# Shaping a nanobody against a bacterial nucleotidyltransferase

Our target is a nucleotidyltransferase family protein from Hyphomicrobiales: MSKTDVMERLRQDQRDLRSRGVVSAALFGSVARGDAGPESDIDIVVRLDERRVPKGLGFFGFLDDLQQDLGRMLGRSVDVIPEPRPGSRLEREIAKDRSVVF

We start from this nanobody: QVQLQESGGGLVQPGGSLRLSCAASGRTFESDAMSWFRQAPGKEREFVATALDVFGRTFYADSVQGRFTVSRDNAKNTVYLQMNSLKPEDTAVYYCAIFTSKRWSVEPDYWGQGTQVTVSS

Predicted starting complex, target first:
């Protein structure tokens, strides 16, 4: 599945994602760079509405549910992370190949 | 192989303070949730606090809100739990635990051995 195909499918699901508390979504990693193989994970970073997402262990379940649902929609393994803290090493790594979906 | 080693437990009077530490080894956990759980005698293990620093998030159980502070030092691969205003109800074995990012299960991937905290007169 190409970067363009992934972005199109995520945009089609945007209303549902926003209703679940996803404010924005972007691709990173091998799919975003265009060098993914057929077995590559799809890496997605999301910004979340803090008022709408659960706290504590519920937060992990929320991310797990989101990750599983997107994997079913896309037919591929999906890794979801929340936005890294500004200035973090992970933020800088994601920035290298970030592709904004919405 | 991942290992988690808690320290800092002990006996303290009500209203007192303790600081727990958990040193992780085997790999770095900068992007993972480093968390604390506790288990009182005869009760189920329960969530206490988590530090997911790289994502700017900390979470606390309602029962410890305002009294406990979780923090971490990623250079030392260590998470801390500062426990203030301790109550007899805080008596438990405290466990360090790690949730690996990108798996996001409701069960931790790694557990420490635990350290006893006793709050008693």
């Amino acid at each position: 599945m190409s970067k363009t195909d992934v972005m199109e499918r995520l945009r089609q699901d945007q209303r549902d994602l926003r209703s679940r508390g996803v404010v924005s979504a972007a691709l990173f990693g091998s799919v975003a760079r265009g060098d993914a193989g057929p077995e590559s994970d799809i890496d997605i970073v999301v910004r979340l509405d803090e008022r709408r997402v659960p706290k504590g262990l519920g937060f992990f379940g929320f991310l797990d549910d989101l990750q599983q649902d997107l994997g079913r929609m896309l037919g591929r393994s999906v890794d979801v992370i929340p936005e890294p803290r500004p200035g973090s090493r992970l933020e800088r790594e994601i920035a290298k190949d970030r592709s904004v979906v919405f | 192989q991942v290992q988690l080693q808690e320290s800092g437990g002990g006996l303290v009077q009500p209203g007192g303070s303790l600081r727990l530490s958990c040193a992780a080894s085997g790999r770095t956990f900068e992007s993972d949730a480093m968390s604390w759980f506790r288990q009182a005698p005869g009760k189920e293990r329960e969530f206490v606090a988590t530090a997911l620093d790289v994502f700017g998030r900390t979470f606390y159980a309602d029962s410890v809100q305002g009294r406990f502070t979780v923090s971490r030092d990623n250079a030392k691969n260590t998470v801390y739990l500062q426990m203030n205003s301790l109550k007899p109800e805080d008596t438990a074995v405290y466990y360090c635990a790690i949730f690996t990012s990108k798996r996001w299960s409701v069960e931790p991937d790694y557990w420490g051995q635990g350290t006893q905290v006793t709050v008693s007169s």

Let's look at the site. The target offers a greasy helical patch around Leu57, Phe59 and Phe60, a strand running from Asp79 to Pro82, and a loop bearing Arg85, with Leu90 just beyond. Numbering is sequential along each chain, without an antibody scheme.

Every structure and binding change here comes from computation, with nothing measured at the bench. We compare each mutant with the baseline, the best design so far.

## p.Lys102Arg/p.Val106Ala

In CDR3, Lys102 hydrogen-bonds to the target's Gln67 backbone and rests against its Asp79, while Val106 grazes its Leu57 and Gly61. We try both replacements, and predicted binding drops. Arg102 keeps the lysine's contacts, Ala106 has no stable partner, and the binder's Glu30 loses its salt bridge to target Arg89. Either replacement could be responsible.

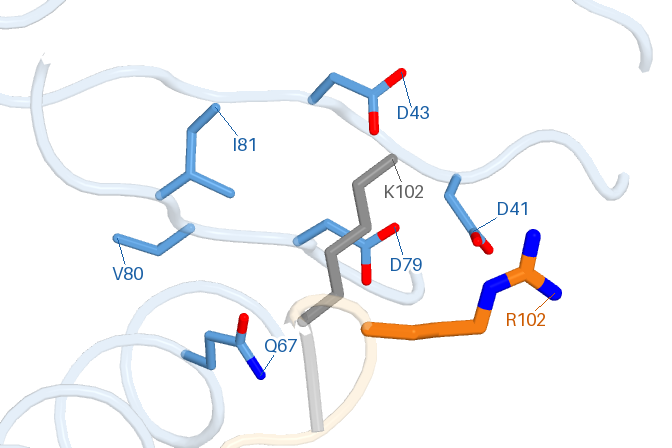
p.Lys102Arg near target Gln67 and Asp79, with the old side chain gray, the new one orange and target residues blue. These views use one predicted model apiece and draw its polar contacts as dashes; the text follows the consensus of the predictions, so the two can differ.

## p.Phe99His/p.Trp104Tyr

Phe99, in CDR3, lies against target Leu57 and Phe60. Trp104 spans target Phe60, Leu63, Asp64, Ile81 and Pro82 and hydrogen-bonds to the Val80 backbone. This pair seems to hurt modelled binding. His99 touches only Phe60. Tyr104 keeps the hydrogen bond but trades Ile81 and Pro82 for Gln67 and Val80, so a single ring may fill this space less well.

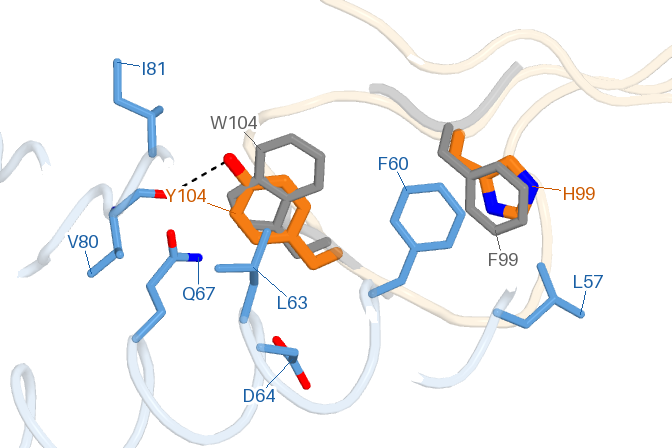
p.Trp104Tyr and p.Phe99His beside target Leu57, Phe60, Leu63 and Val80.

## p.Arg57Tyr/p.Phe99His

Arg57, in CDR2, forms a salt bridge with target Glu50 and leans on target Phe59; Phe99 again starts on target Leu57 and Phe60. With both replaced, the nanobody plausibly binds better in the model, and this becomes our baseline. Tyr57 lies against Glu50, Phe59 and Pro82, perhaps repaying the lost charge pair with broader packing. His99 touches Phe60 and is evidently compatible with a gain, which casts suspicion on Tyr104 in the previous mutant.

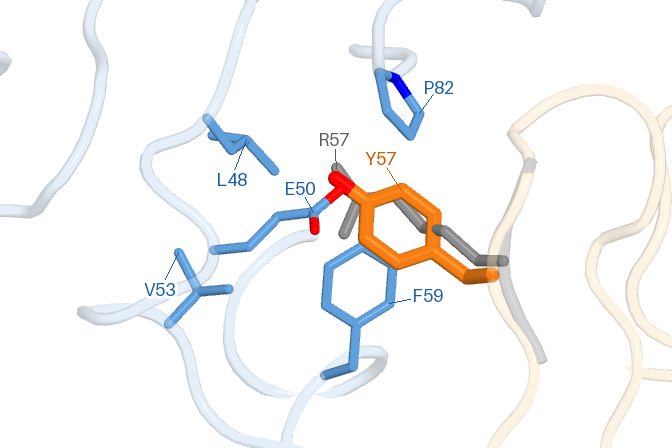
p.Arg57Tyr among target Glu50, Phe59 and Pro82.

## p.Val54Phe/p.Val106Ile

Val54, in CDR2, pairs backbone to backbone with target Arg85 and touches its Leu90. Val106 now rests on target Leu57. The prediction marks this mutant as affinity-reducing. Ile106 keeps its contact, while Phe54 holds the hydrogen bond but leaves Leu90. The ring may be too bulky beside this loop.

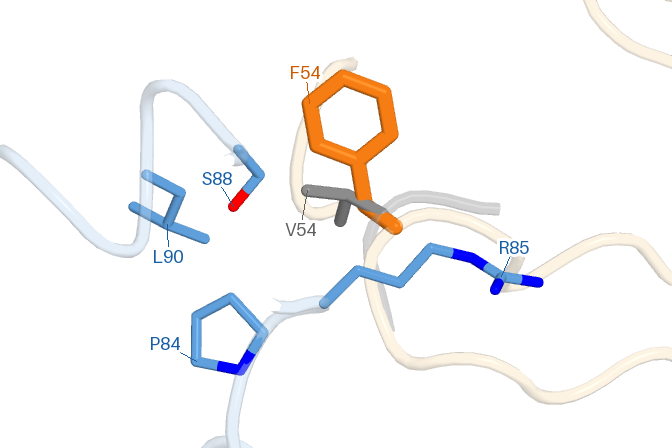
p.Val54Phe beside target Pro84, Arg85 and Leu90.

## p.Leu52Lys

Leu52, in CDR2, sits against target Phe59 and Phe60. Carrying lysine there, the nanobody is predicted to be much weaker than the baseline. Lys52 finds no lasting contact, and the binder's Lys102 loses a salt bridge to target Asp79. A charge is probably a poor substitute for leucine against two aromatic rings.

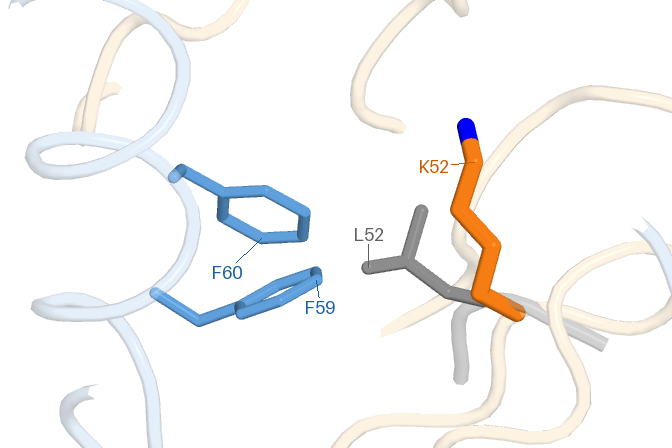
p.Leu52Lys next to target Phe59 and Phe60.

## p.Thr28Ile

Thr28, in CDR1, has no consistent contact with the target. What happens with isoleucine is that predicted binding goes up, and we carry it forward. Ile28 makes no consistent contact either, and the binder's Trp104 even lets go of target Ile81 and Pro82. The contacts don't explain this gain.

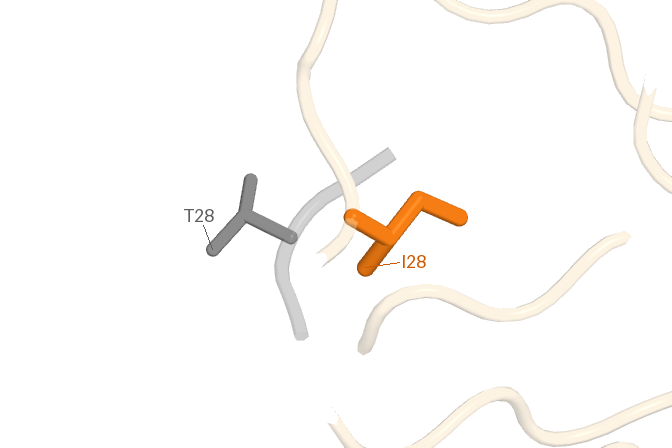
p.Thr28Ile, with no target residue close enough to draw.

## p.Tyr57Phe/p.Ser101Met

Tyr57 touches target Glu50, Phe59 and Pro82, and Ser101, in CDR3, brushes target Gln67. We try these two, and binding falls sharply, per the model. Phe57 keeps the same neighbors, Met101 holds nothing, and the binder's Val54 slips off target Leu90. The tyrosine hydroxyl may matter near acidic Glu50, though we cannot separate its loss from the methionine.

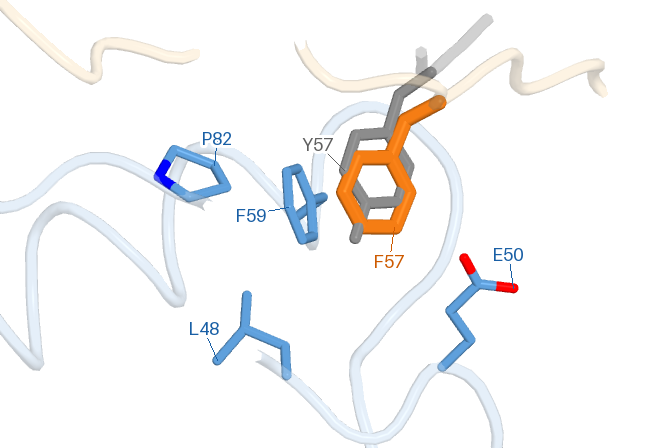
p.Tyr57Phe facing target Glu50, Phe59 and Pro82.

## p.Val54Leu/p.Arg103Tyr

Val54 holds the target's Arg85 backbone and Leu90, while Arg103, in CDR3, skims its Asp64 and Gln67. These replacements seem not to matter for predicted binding, so the baseline stays. Leu54 preserves both contacts and adds target Pro84; Tyr103 remains peripheral. There appears to be room for a slightly larger aliphatic residue at 54.

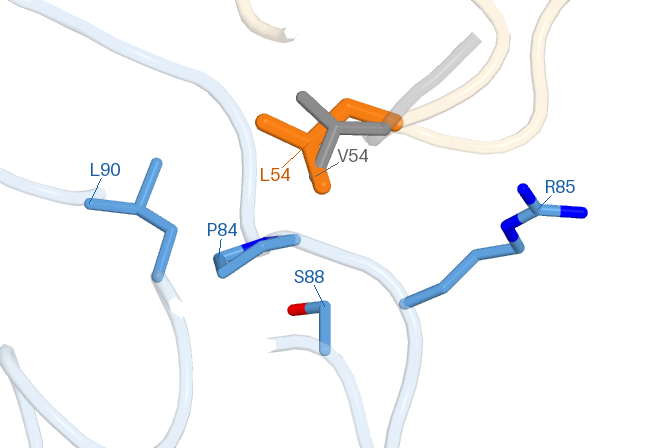
p.Val54Leu beside target Pro84, Arg85 and Leu90.

## p.Phe59Leu

The binder's own Phe59, in CDR2, covers target Lys55, Gly56 and Phe59. With leucine in place, the modelled nanobody plausibly binds worse. Leu59 no longer reaches Lys55, and the binder's Lys102 loses a salt bridge to target Asp41. A broad, flat ring probably covers this surface better.

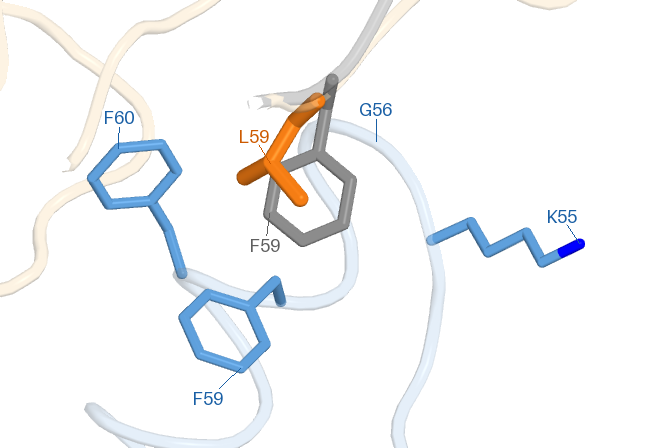
p.Phe59Leu against target Lys55, Gly56 and Phe59.

## p.Leu52Ile/p.Ser105Leu

Leu52 rests on target Phe59 and Phe60, and Ser105, in CDR3, just reaches that same Phe60. This pair is predicted to reduce affinity strongly. Ile52 keeps both partners, Leu105 only grazes target Phe60 and Asp64, and the binder's Thr50 loses Phe60. Altered branching or added bulk may disturb the fit, but the contacts hardly account for so large a drop.

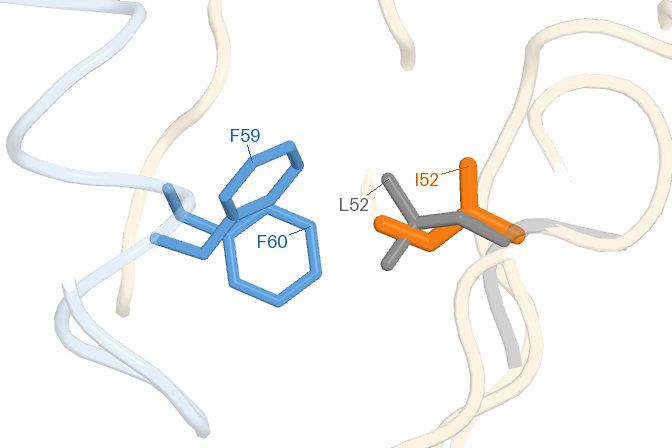
p.Leu52Ile beside target Phe59 and Phe60.

## p.Ser31Gly/p.Phe55Glu

Ser31, in CDR1, brushes target Leu90. Phe55, in CDR2, nestles among target Ile81, Pro82, Pro84 and Leu90. Carrying both replacements, the nanobody is expected to bind far more weakly. Gly31 still brushes Leu90, but Glu55 merely grazes target Arg85, and the binder's Asp53 and Val54 lose their hydrogen bonds to that residue. Putting a carboxylate into a hydrophobic nook probably dislodges the loop.

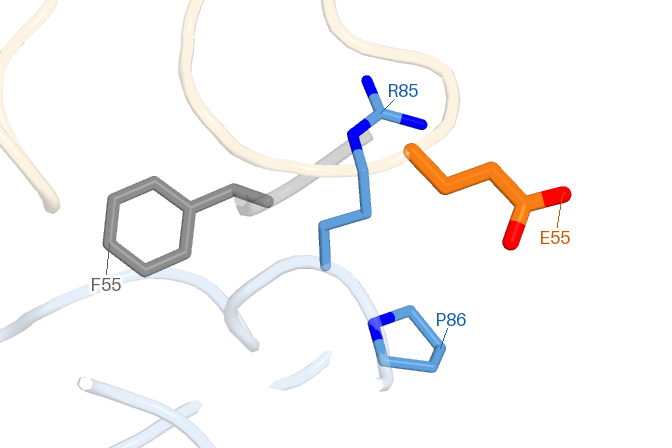
p.Phe55Glu near target Arg85 and Pro86, with the old binder laid onto the new pose.

## p.His99Asn/p.Ser105Tyr

His99 lies against target Phe60, which Ser105 touches only lightly. Here predicted binding goes down steeply. Tyr105 settles on target Phe60 and Asp64, but Asn99 loses contact, and the binder's Ala33, Phe37 and Leu52 each lose a partner in the helical patch. The new ring may crowd that patch, or asparagine may leave it underfilled.

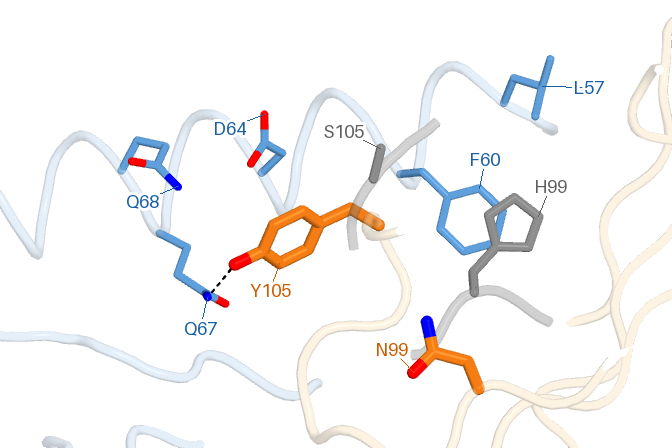
p.Ser105Tyr and p.His99Asn around target Leu57, Phe60 and Asp64.

## p.Ala33Pro/p.Thr100Ser

Ala33, in CDR1, touches target Phe60, while Thr100, in CDR3, has no regular partner. We try both, and modelled binding rises, giving us a new baseline. Pro33 stays on Phe60, Ser100 remains free, and the binder's Trp104 regains target Ile81 and Pro82, though some other contacts lapse. Proline might steady CDR1, but neither replacement is tested alone.

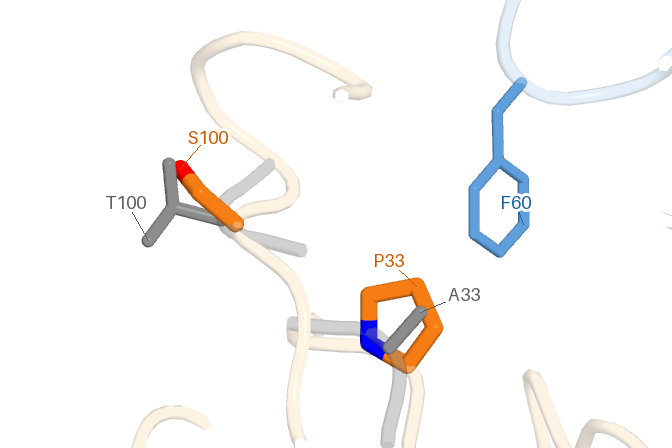
p.Ala33Pro and p.Thr100Ser, with target Phe60.

## p.Thr50Val/p.Ser101Phe

Thr50, in CDR2, skims target Phe60, and Ser101 skims target Gln67 and Val80. This pair seems to leave predicted binding unchanged, and we keep the baseline. Val50 now presses on Phe60 and Phe101 on target Ile81, while the binder's Trp104 loses target Asp64. Extra hydrophobic contact need not bring a net gain.

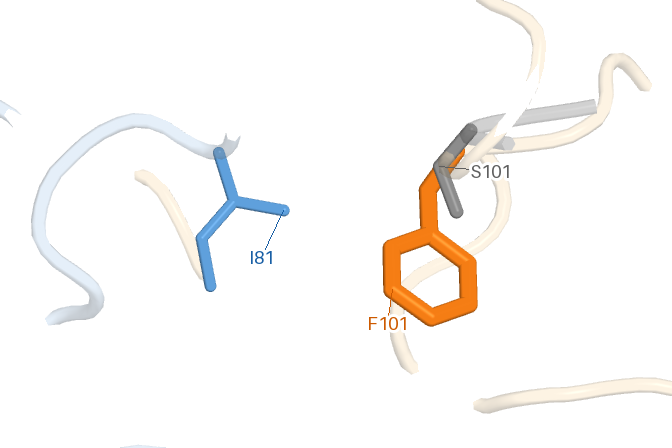
p.Ser101Phe beside target Ile81.

## p.Val54Pro/p.Tyr57Leu

Val54 engages target Arg85 and Leu90, and Tyr57 spans target Glu50, Phe59 and Pro82. With these replacements, the nanobody plausibly binds worse in the model. Pro54 retains the valine's contacts, whereas the binder's new Leu57 reaches only Phe59. Lost coverage is a likely cause, although proline could also strain the loop.

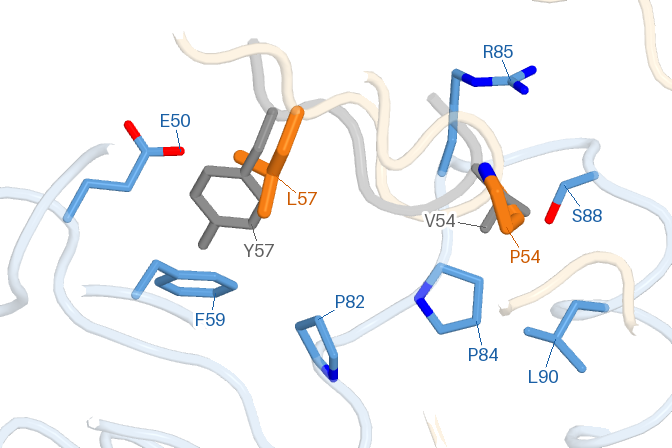
p.Val54Pro and p.Tyr57Leu near target Glu50, Phe59, Pro82, Arg85 and Leu90.

## p.Val54Phe/p.Tyr57Leu

Again we start with Val54 on target Arg85 and Leu90, and Tyr57 on target Glu50, Phe59 and Pro82. The computed verdict is strongly affinity-reducing. Leu57 of the binder again touches only Phe59. Phe54 abandons its backbone bond for target Pro82 and Glu83, and the binder's Phe55 leaves its nook. Since this fares worse than the proline version, bulk at 54 probably adds to the damage.

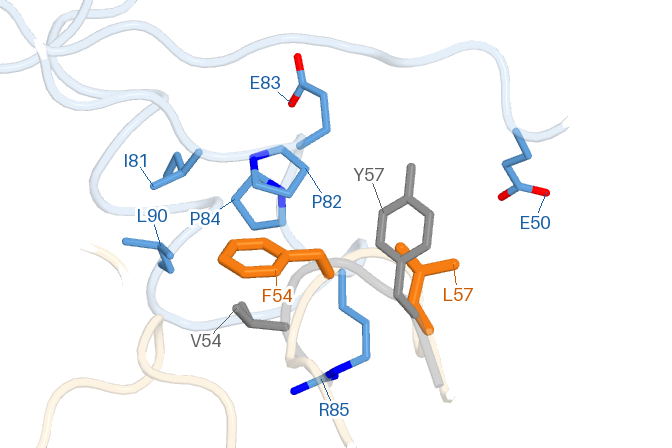
p.Val54Phe and p.Tyr57Leu near target Glu50, Pro82, Glu83 and Arg85, with the old binder laid onto the new pose.

## p.Val54Phe/p.His99Tyr

Val54 meets target Arg85 and Leu90, and His99 meets target Phe60. Carrying the two larger residues, the nanobody is probably much weaker, by prediction. Both keep their partners, and Phe54 adds target Ser88. However, the binder's Phe55 loses Leu90, and its Lys102 releases target Gln67 and Asp79. The added bulk may push these neighbors out of place.

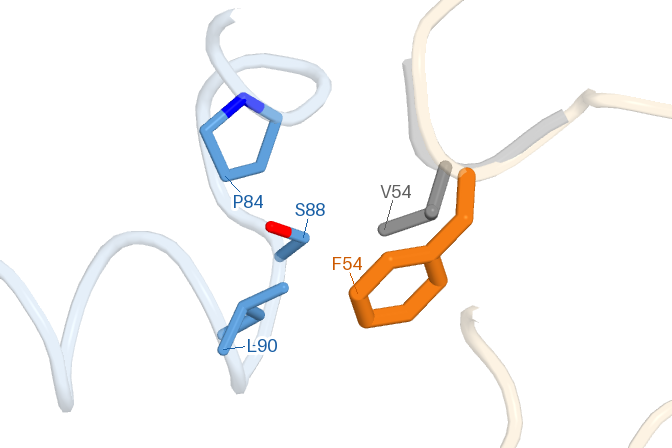
p.Val54Phe beside target Pro84, Ser88 and Leu90.

## p.Phe55Glu/p.Lys102Arg

Phe55 sits among target Ile81, Pro82 and Leu90. Lys102 bonds to the target's Gln67 backbone and forms a salt bridge with its Asp79. With this pair, predicted binding plunges. Arg102 keeps the hydrogen bond but not the salt bridge. Glu55 only skims target Glu50, and the binder's Val54 loses target Arg85 and Leu90, again suggesting that CDR2 needs a hydrophobic anchor.

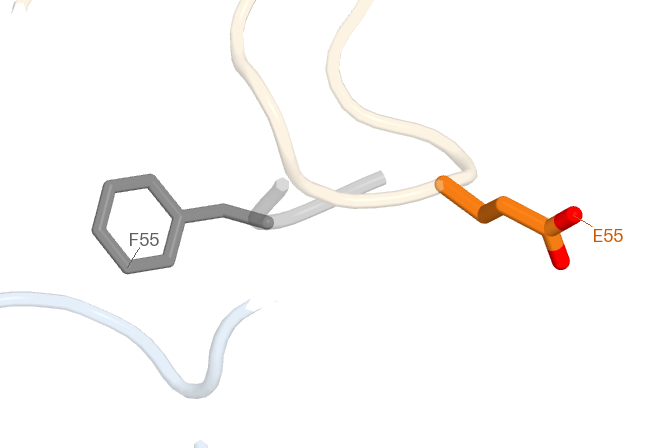
p.Phe55Glu, with the old binder laid onto the new pose and no target residue close enough to draw.

## p.Tyr57Phe/p.His99Lys

Tyr57 contacts target Glu50, Phe59 and Pro82, and His99 contacts target Phe60. We try both replacements, and modelled binding drops heavily. Phe57 loses Glu50, Lys99 finds no stable partner, and the binder's Phe37 comes off target Leu57. The missing hydroxyl and a charge beside the greasy patch could each contribute.

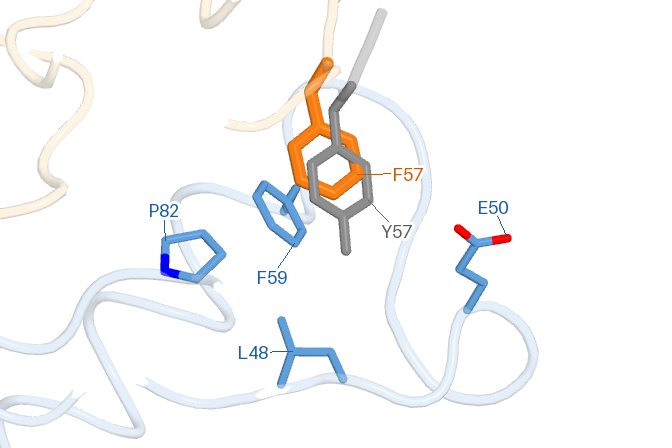
p.Tyr57Phe near target Glu50, Phe59 and Pro82.

## What this target wants

Our best design carries p.Thr28Ile/p.Ala33Pro/p.Arg57Tyr/p.Phe99His/p.Thr100Ser. It has a confidently modelled interface and is predicted to bind far better than the starting nanobody.

Here is its sequence: QVQLQESGGGLVQPGGSLRLSCAASGRIFESDPMSWFRQAPGKEREFVATALDVFGYTFYADSVQGRFTVSRDNAKNTVYLQMNSLKPEDTAVYYCAIHSSKRWSVEPDYWGQGTQVTVSS

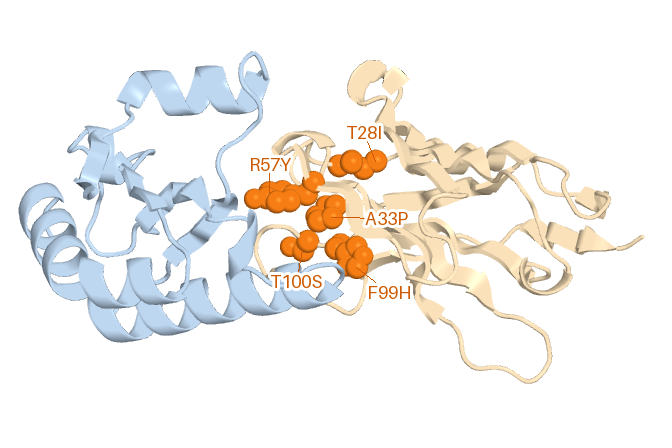
The final complex, with the target pale blue, the binder pale orange and side chains that differ from the start as orange spheres.

The predictions favor close, uncharged packing on the target's helical patch. The binder's Pro33, Leu52, His99 and Trp104 surround target Phe60, while framework Phe37 and Phe47 join Val106 on target Leu57. Leu52 and the binder's aromatic Phe59 have the most direct support, since each is replaced alone and predicted binding suffers.

Toward the target's strand and loop, the models favor a modest aliphatic residue at binder position 54, a hydrophobic ring at 55 and tyrosine at 57. Polar anchors complete the fit: binder Asp53 and Val54 bond to target Arg85, Lys102 to Gln67 and Asp79, and Trp104 to the Val80 backbone. Away from the contacts, Ile28 is favored for reasons we cannot see.

The predictions argue against lysine at binder position 52, glutamate at 55 and phenylalanine at 54. They also disfavor giving up Tyr57, His99 or Trp104, or enlarging Ser105. Apart from position 52, those warnings all rest on paired replacements, so we should hold them more loosely.